Mutational analysis of a nanobody designed against Gar1

The starting design was a 113-residue nanobody (VHH) directed at Gar1, an H/ACA RNA-protein complex protein, from the Asgard group of archaea.

Target sequence: MNLRRLGKVLHVSKTGSIILRTQKIPGIGTSVVDKSLDRIGTVSDVFGPVTHPYVAVSPANNVDTDRLVNRVLYLYEG

Starting design: QVQLVESGGGLVQPGRSLRLSCAASGYTIRKKPAAWYRQAPGKQRELVASIINEDETNYADSVKGRFTISRDNGKNTVYLQMNSLKPEDTAVYYCNVDVKRYWGQGTQVTVSS

Predicted starting complex, target first:
């Protein structure tokens, strides 16, 4: 499967990273898209408890990160 | 060599239906994301519908309830059922597979009295 559900966006950090919770830890550097198949960014960090990990996504240029809160994002693992 | 061939477009009256087909060769579409985009004259190409995974689809607000995307893995083909067509649906429709990776050449849909 090329697309795997990453999770719903919780918030945007002070540094501009998109923060989500996920059930399955993604690889650092994995591309992230939305339900419209537009590129959102790249996984930059995974942190928090192993059972409830958080993921930081570094947004691509010109992405309006504030509009992403509560939207579901997907991993493109080619 | 991957090829996507759209068919099923044409000229129809408002309120009628069309079914677009996108037959893929050289690439297996099973478990791959698929989508239909459209482009009207003077406008940017826009998403119409997508199959994100086995259980998830997405639709542009302007077509929700009227259009249905589906696929037949045995025929390696993606479909767009377009019901209750409106003049605003007039555009060239493009099939896409694998997140903007492979594109068809497009099929014209014209909805006019």
């Amino acid at each position: 499967m090329n697309l795997r559900r990453l999770g719903k966006v919780l918030h945007v950090s002070k540094t501009g990273s998109i923060i989500l919770r996920t059930q399955k830890i993604p690889g650092i550097g994995t591309s992230v898209v939305d339900k419209s198949l537009d590129r959102i960014g790249t996984v930059s960090d995974v942190f928090g408890p192993v059972t409830h990990p958080y993921v930081a996504v570094s947004p691509a240029n010109n992405v309006d990160t504030d509009r992403l809160v509560n939207r579901v994002l997907y991993l493109y693992e080619g | 060599q991957v090829q996507l061939v759209e068919s099923g477009g044409g000229l129809v009256q408002p309120g009628r239906s069309l079914r677009l087909s996108c037959a893929a060769s050289g690439y297996t579409i099973r478990k791959k994301p698929a989508a239909w985009y459209r482009q009207a004259p003077g406008k940017q190409r826009e998403l119409v519908a997508s199959i994100i995974n086995e259980d998830e689809t997405n639709y542009a607000d302007s077509v929700k309830g009227r259009f249905t995307i589906s696929r037949d893995n045995g025929k390696n083909t993606v479909y767009l059922q377009m019901n209750s067509l409106k003049p605003e649906d007039t555009a060239v429709y493009y099939c896409n597979v694998d997140v903007k990776r492979y594109w068809g050449q497009g099929t014209q849909v014209t909805v006019s009295s």

All structures and effects reported here were computed, and none was verified by experiment. Residues are numbered sequentially along each chain, without an antibody numbering scheme.

In CDR1, Lys32 and Pro33 lay against target Asn2, with Pro33 also reaching Leu3. Framework Leu47 rested on target Ser36. In CDR2, Ser50 and Asn58 hydrogen-bonded to the backbone of target Lys35, Ile52 packed against Lys35 and Tyr74, Asn53 and Glu54 met Met1, and Glu56 hydrogen-bonded to Tyr74. In CDR3, Asp98 hydrogen-bonded to target Asn2 and Tyr76, Val99 lay against Tyr76, and Lys100 formed a salt bridge with Asp38. Each variant was built on and compared with the template, the best design up to that point.

1. The mutation p.Tyr27Ser was expected to leave binding essentially as it was. Neither side chain at this CDR1 position made a lasting contact with the target, which probably explains the tolerance. Nearby, binder Lys31 gained a backbone hydrogen bond with target Met1, and Asn53 came against target Asn2 as Pro33 left it. The starting design remained the template.

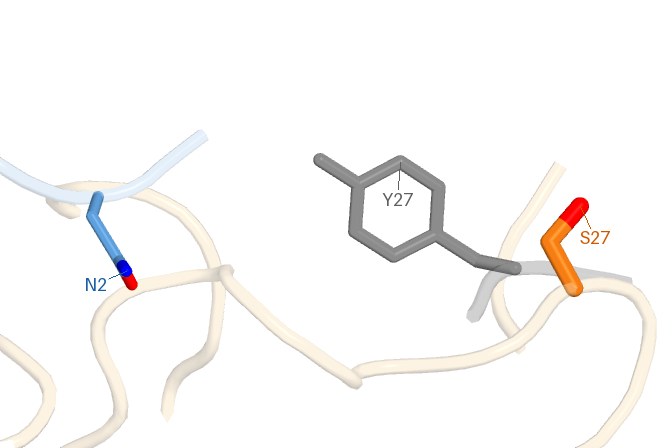
Close-up of p.Tyr27Ser and target Asn2, with the old side chain in gray, the new one in orange and target residues in blue. Dashes in these pictures mark polar contacts in a single prediction; the text goes by what most predictions agree on, which may be fewer bonds.

2. The predicted effect of p.Lys32Arg/p.Asp98Asn/p.Lys100Arg was to weaken binding. The variant could not be placed reliably on the target, and the template was kept. Although conservative, the mutations altered the binder's partners for target Asn2, Tyr76 and Asp38 at once. A neutral amide at 98 may accept hydrogen bonds less well than a carboxylate, and arginine is bulkier than lysine, but no single cause was isolated.

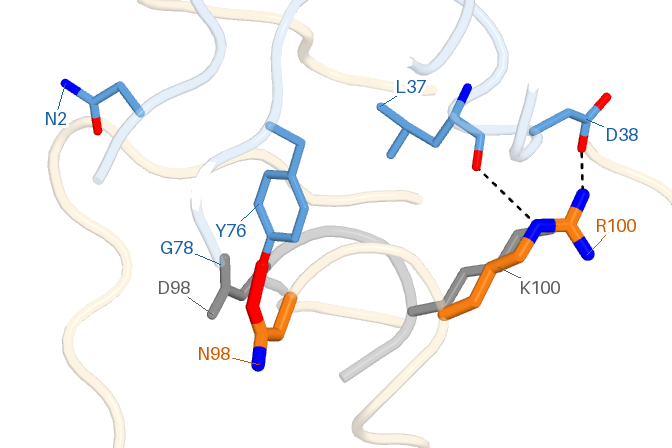
Close-up of p.Asp98Asn and p.Lys100Arg with target Asn2, Asp38 and Tyr76.

3. The sequence containing p.Ala35Ser/p.Asn53Phe/p.Val99Ser was predicted to bind far more loosely. No dependable binding mode emerged, and it was discarded. In the template, binder Ala35 had grazed target Leu37, Asn53 had met Met1, and Val99 had covered Tyr76. Serine at 99 would offer that ring less nonpolar surface, and phenylalanine at 53 might crowd the interface, although their contributions could not be separated.

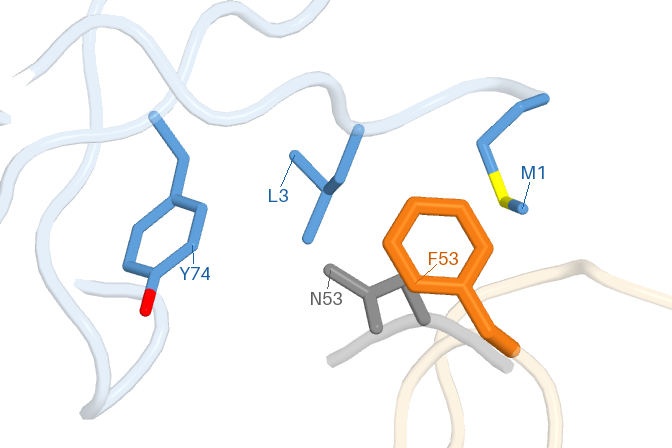
Close-up of p.Asn53Phe, laid onto the template's pose, with target Met1, Leu3 and Tyr74.

4. In our computational screen, p.Lys31Gly/p.Thr57Ile was predicted to weaken binding greatly. The position of the binder became uncertain, and the template was retained. The contacts did not explain this, since Lys31 in CDR1 had only brushed target Met1 and Asn2, and Thr57 in CDR2 had no stable partner. Glycine might have made CDR1 more flexible.

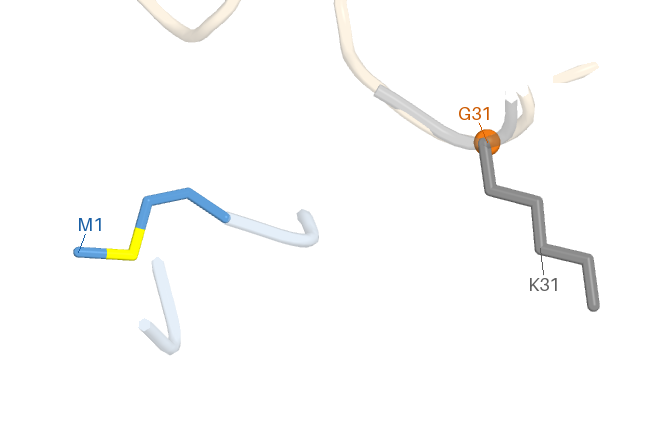
Close-up of p.Lys31Gly with target Met1.

5. With p.Pro33Ser, the binder was predicted to hold the target more firmly. Proline had lain against target Asn2 and Leu3, whereas serine lay against Leu3 and Leu37. Replacing proline frees a backbone NH and relaxes the constraint on the chain, which may have let CDR1 settle along the target's N-terminal segment. This variant became the template, and in it binder Lys31 packed against target Met1 and formed a backbone hydrogen bond with Asn2.

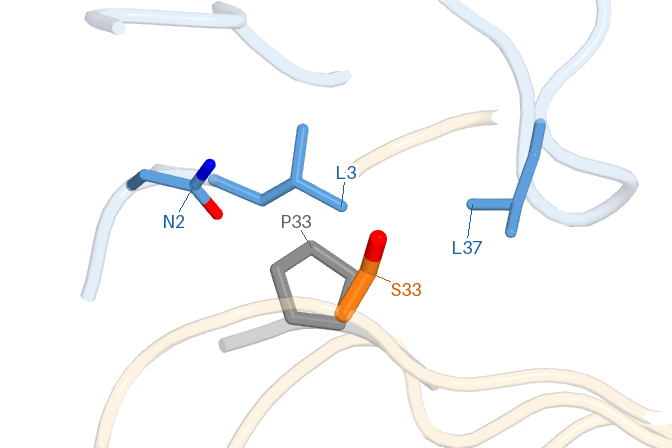
Close-up of p.Pro33Ser with target Asn2, Leu3 and Leu37.

6. Under p.Lys31Trp/p.Ser33Trp/p.Glu54Leu, predicted affinity fell sharply. No reliable complex was obtained, and the mutations were dropped. Binder Lys31 and Glu54 had both contacted target Met1, while Ser33 had sat against Leu3 and Leu37. An indole ring at 33 may have been too large for that space, though either of the other mutations could have contributed.

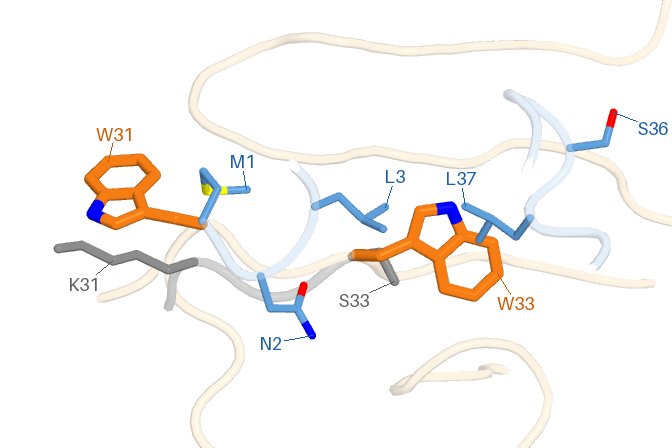
Close-up of p.Ser33Trp and p.Lys31Trp, laid onto the template's pose, with target Met1, Asn2, Leu3 and Leu37.

7. The mutation p.Val99Leu was expected to weaken binding severely. Valine at this CDR3 position had fitted against target Leu3 and Tyr76. Leucine kept Tyr76 but exchanged Leu3 for Val33, Leu37 and Arg39, and the binder shifted. Binder Lys31 lost its contacts with target Met1 and Asn2, and Ser50 lost its hydrogen bond to Lys35. The longer side chain apparently found new neighbors at the expense of the overall fit, so Val99 was retained.

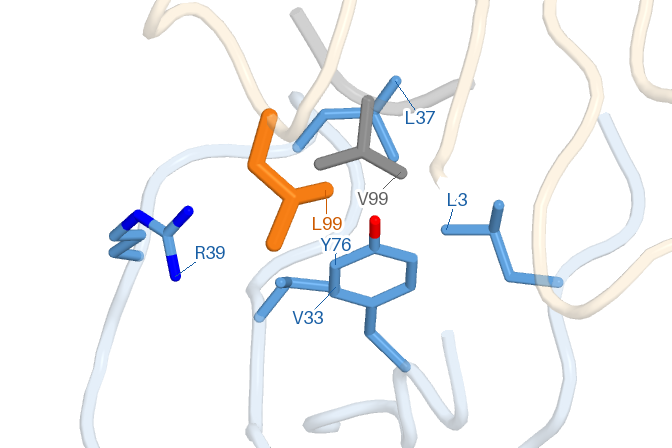
Close-up of p.Val99Leu with target Leu3, Val33, Leu37, Arg39 and Tyr76.

8. What p.Ile52Leu did to predicted binding was to weaken it greatly. Ile52 in CDR2 had packed against target Leu3, Lys35 and Tyr74, and with leucine the binder had no well-defined placement. The two residues match in size and hydrophobicity but branch at different carbons, suggesting that shape mattered within the loop as it then stood. The template was unchanged.

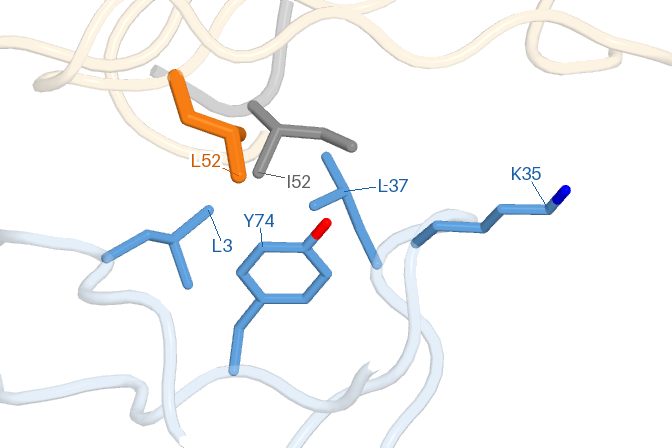
Close-up of p.Ile52Leu with target Leu3, Lys35 and Tyr74.

9. The sequence containing p.Ser50Arg/p.Ile52Met/p.Lys100Phe was modelled as binding much more loosely. It yielded no trustworthy complex and was set aside. Phenylalanine could not reproduce the salt bridge from binder Lys100 to target Asp38. Arginine put a long cation where Ser50 had bonded to the backbone of target Lys35 and touched Leu37, and methionine changed the shape presented at 52. Any of these could have been responsible.

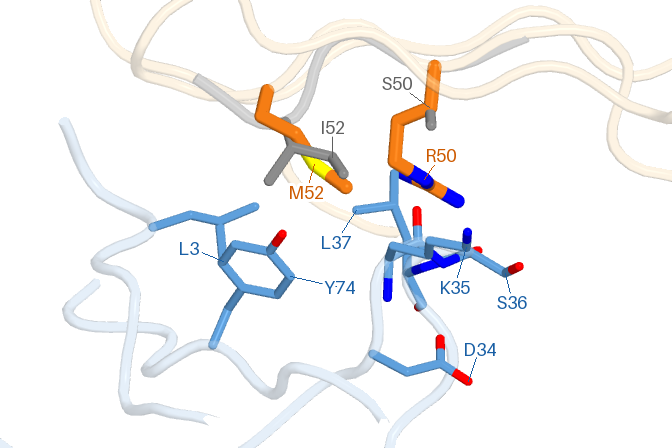
Close-up of p.Ile52Met and p.Ser50Arg, laid onto the template's pose, with target Leu3, Lys35, Leu37 and Tyr74.

10. Computationally, p.Ile52Leu/p.Asn53Ala was predicted to weaken binding substantially. The binder again lacked a clear position and the template stood. The mutations replaced the residue lying against target Leu3, Lys35 and Tyr74 and shortened its neighbor, which had met Met1. As leucine alone had done similarly in variant 8, alanine evidently did not compensate for it here, and its own effect remained unknown.

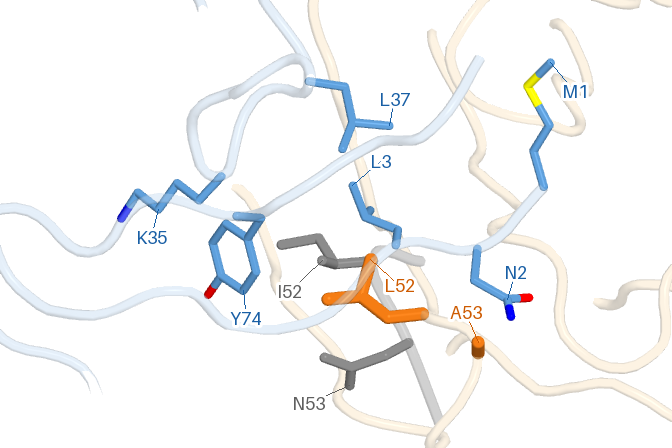
Close-up of p.Ile52Leu and p.Asn53Ala with target Met1, Leu3, Lys35 and Tyr74.

11. With p.Arg30Ser/p.Asn58Asp, the binder was predicted to hold the target about as firmly as before. Position 30 made no persistent contact in either form. At 58, a hydrogen bond to the backbone of target Lys35 gave way to a salt bridge with the same lysine. Binder Ser33 gained a backbone hydrogen bond to target Asn2, but Ser50 lost its contacts with Lys35 and Leu37. Gains and losses seemed to cancel, and neither mutation was adopted.

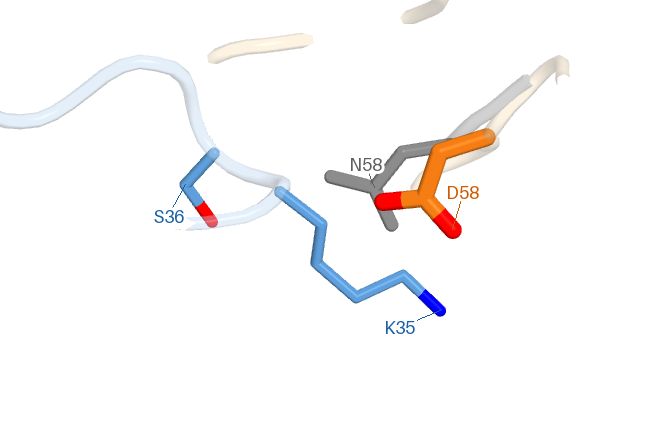
Close-up of p.Asn58Asp with target Lys35 and Ser36.

12. Under p.Ile52Lys/p.Asn53Asp, computed affinity dropped steeply. The variant could not be positioned with any certainty and was not pursued. It put a positive charge where binder Ile52 had met target Leu3, Lys35 and Tyr74, and a negative one where Asn53 had met Met1. Charged groups are costly to bury, and Lys52 might also have been repelled by target Lys35.

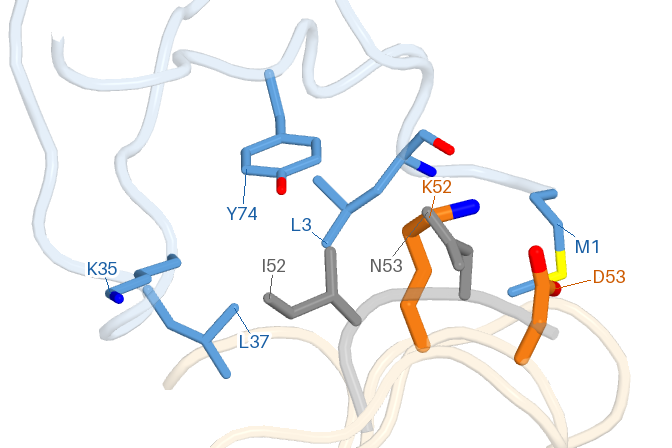
Close-up of p.Ile52Lys and p.Asn53Asp, laid onto the template's pose, with target Met1, Leu3, Lys35 and Tyr74.

13. The mutation p.Ile52Thr was expected to impair binding greatly. No settled arrangement was found, and the template was kept. Threonine shares the β-branch of isoleucine but is smaller and polar, so it probably supplied too little hydrophobic surface for target Leu3, the Tyr74 ring and the aliphatic part of Lys35.

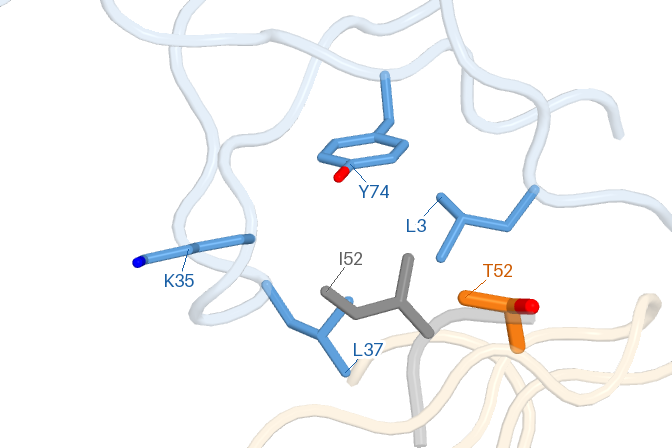
Close-up of p.Ile52Thr with target Leu3, Lys35 and Tyr74.

14. The modelled effect of p.Ile52Thr/p.Asn53Asp was to weaken binding greatly. This complex was also poorly defined, and the pair was discarded. Target Arg4 and Arg5 lay nearby and might in principle attract an aspartate at 53, in place of the asparagine contact with Met1. Any such attraction apparently did not make up for threonine at 52.

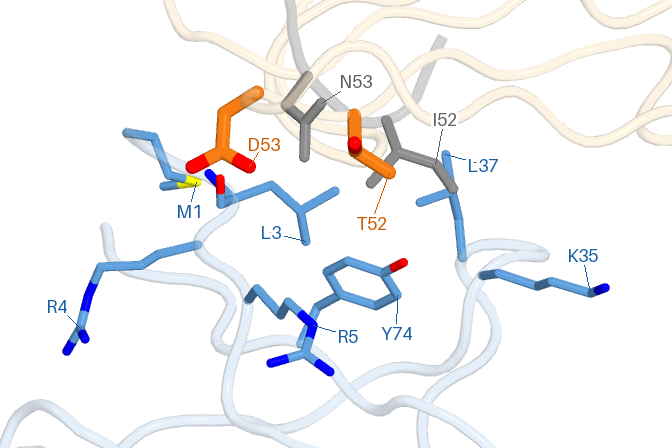
Close-up of p.Ile52Thr and p.Asn53Asp with target Met1, Arg4, Arg5, Lys35 and Tyr74.

15. The sequence containing p.Ile51Thr/p.Ile52Leu/p.Asn53Ala was predicted to bind more tightly, and it became the template. Ile51 had made no lasting contact, and Thr51 only skimmed target Leu3. Leu52 kept target Lys35 and Tyr74 but released Leu3, while Ala53 left Met1 for Arg4, Arg5 and Tyr74. Binder Ser33 gained a backbone hydrogen bond to target Asn2, whereas Lys31 lost Met1 and Ser50 lost its bond to Lys35. Only p.Ile51Thr distinguished this sequence from variant 10, so it was decisive in this combination, although it was never tested alone. Its slight contact suggested an indirect role, perhaps allowing CDR2 to seat Leu52 and Ala53 differently.

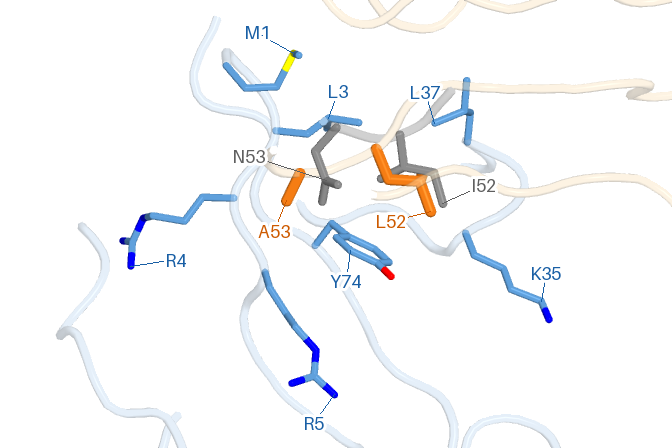
Close-up of p.Ile52Leu and p.Asn53Ala with target Arg4, Arg5, Lys35 and Tyr74.

16. In our screen, p.Ser33Thr/p.Ala34Leu was predicted to strengthen binding, and both mutations were carried forward. Ser33 had touched target Leu3 and bonded to Asn2 through its backbone. Thr33 preserved both contacts, added another hydrogen bond to Asn2 and reached Leu37, consistent with a side chain offering both a hydroxyl and a methyl group. Position 34 had no stable target contact before or after, but Leu34 may have supported the loop, so the gain could not be assigned to threonine alone.

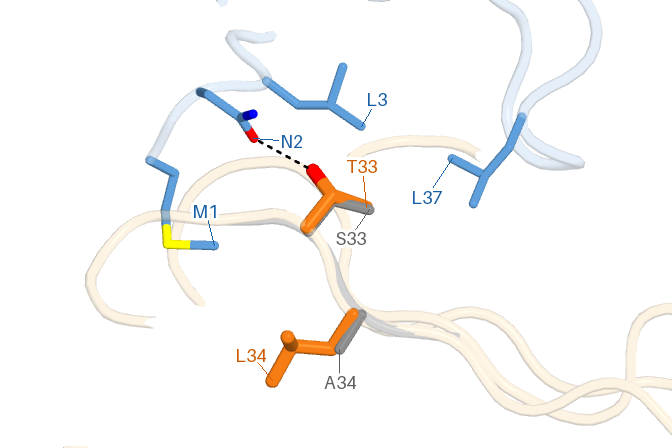
Close-up of p.Ser33Thr and p.Ala34Leu with target Asn2, Leu3 and Leu37.

Variant 16 was the best design overall and carried p.Pro33Thr/p.Ala34Leu/p.Ile51Thr/p.Ile52Leu/p.Ala53 in place of Asn53 relative to the start. It was predicted to bind far better than the starting design, and its interface was modelled with confidence.

Final design: QVQLVESGGGLVQPGRSLRLSCAASGYTIRKKTLAWYRQAPGKQRELVASTLAEDETNYADSVKGRFTISRDNGKNTVYLQMNSLKPEDTAVYYCNVDVKRYWGQGTQVTVSS

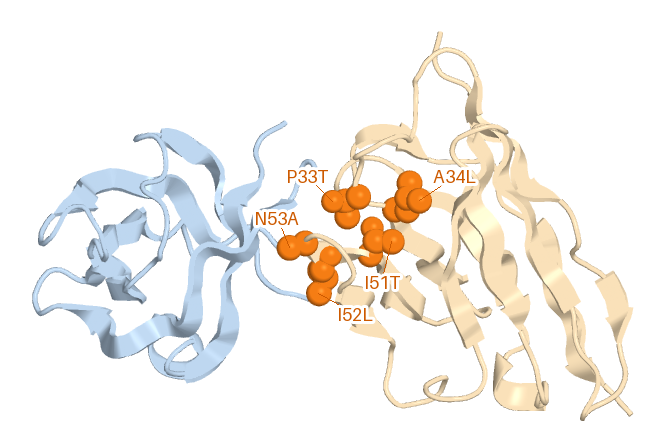
The final complex, with the target in pale blue, the binder in pale orange and side chains that differ from the start as orange spheres.

Overall, the predictions favored compact side chains against the target's N-terminal segment, Lys35 to Asp38, Tyr74 and Tyr76. In CDR1 they favored a small hydroxyl-bearing residue at 33, with threonine (alongside Leu34) bonding to target Asn2 and meeting Leu3 and Leu37, while the Lys31 backbone also bonded to Asn2. In CDR2 they favored a branched hydrophobic residue at 52 against target Lys35 and Tyr74: isoleucine in the original loop, or leucine together with Thr51 and a small Ala53 near target Arg4 and Arg5. In CDR3 they favored valine over leucine at 99, against target Leu3 and Tyr76.

The best design also retained polar links from Glu56 to target Tyr74, Asn58 to Lys35, Asp98 to Asn2 and Tyr76, and Lys100 to Asp38, although none was tested singly. Binder positions 27 and 30 tolerated serine, and 58 tolerated aspartate. The predictions disfavored polar or charged residues at 52, leucine there without Thr51, and combinations that brought large aromatic rings into the interface or altered several of its polar links at once.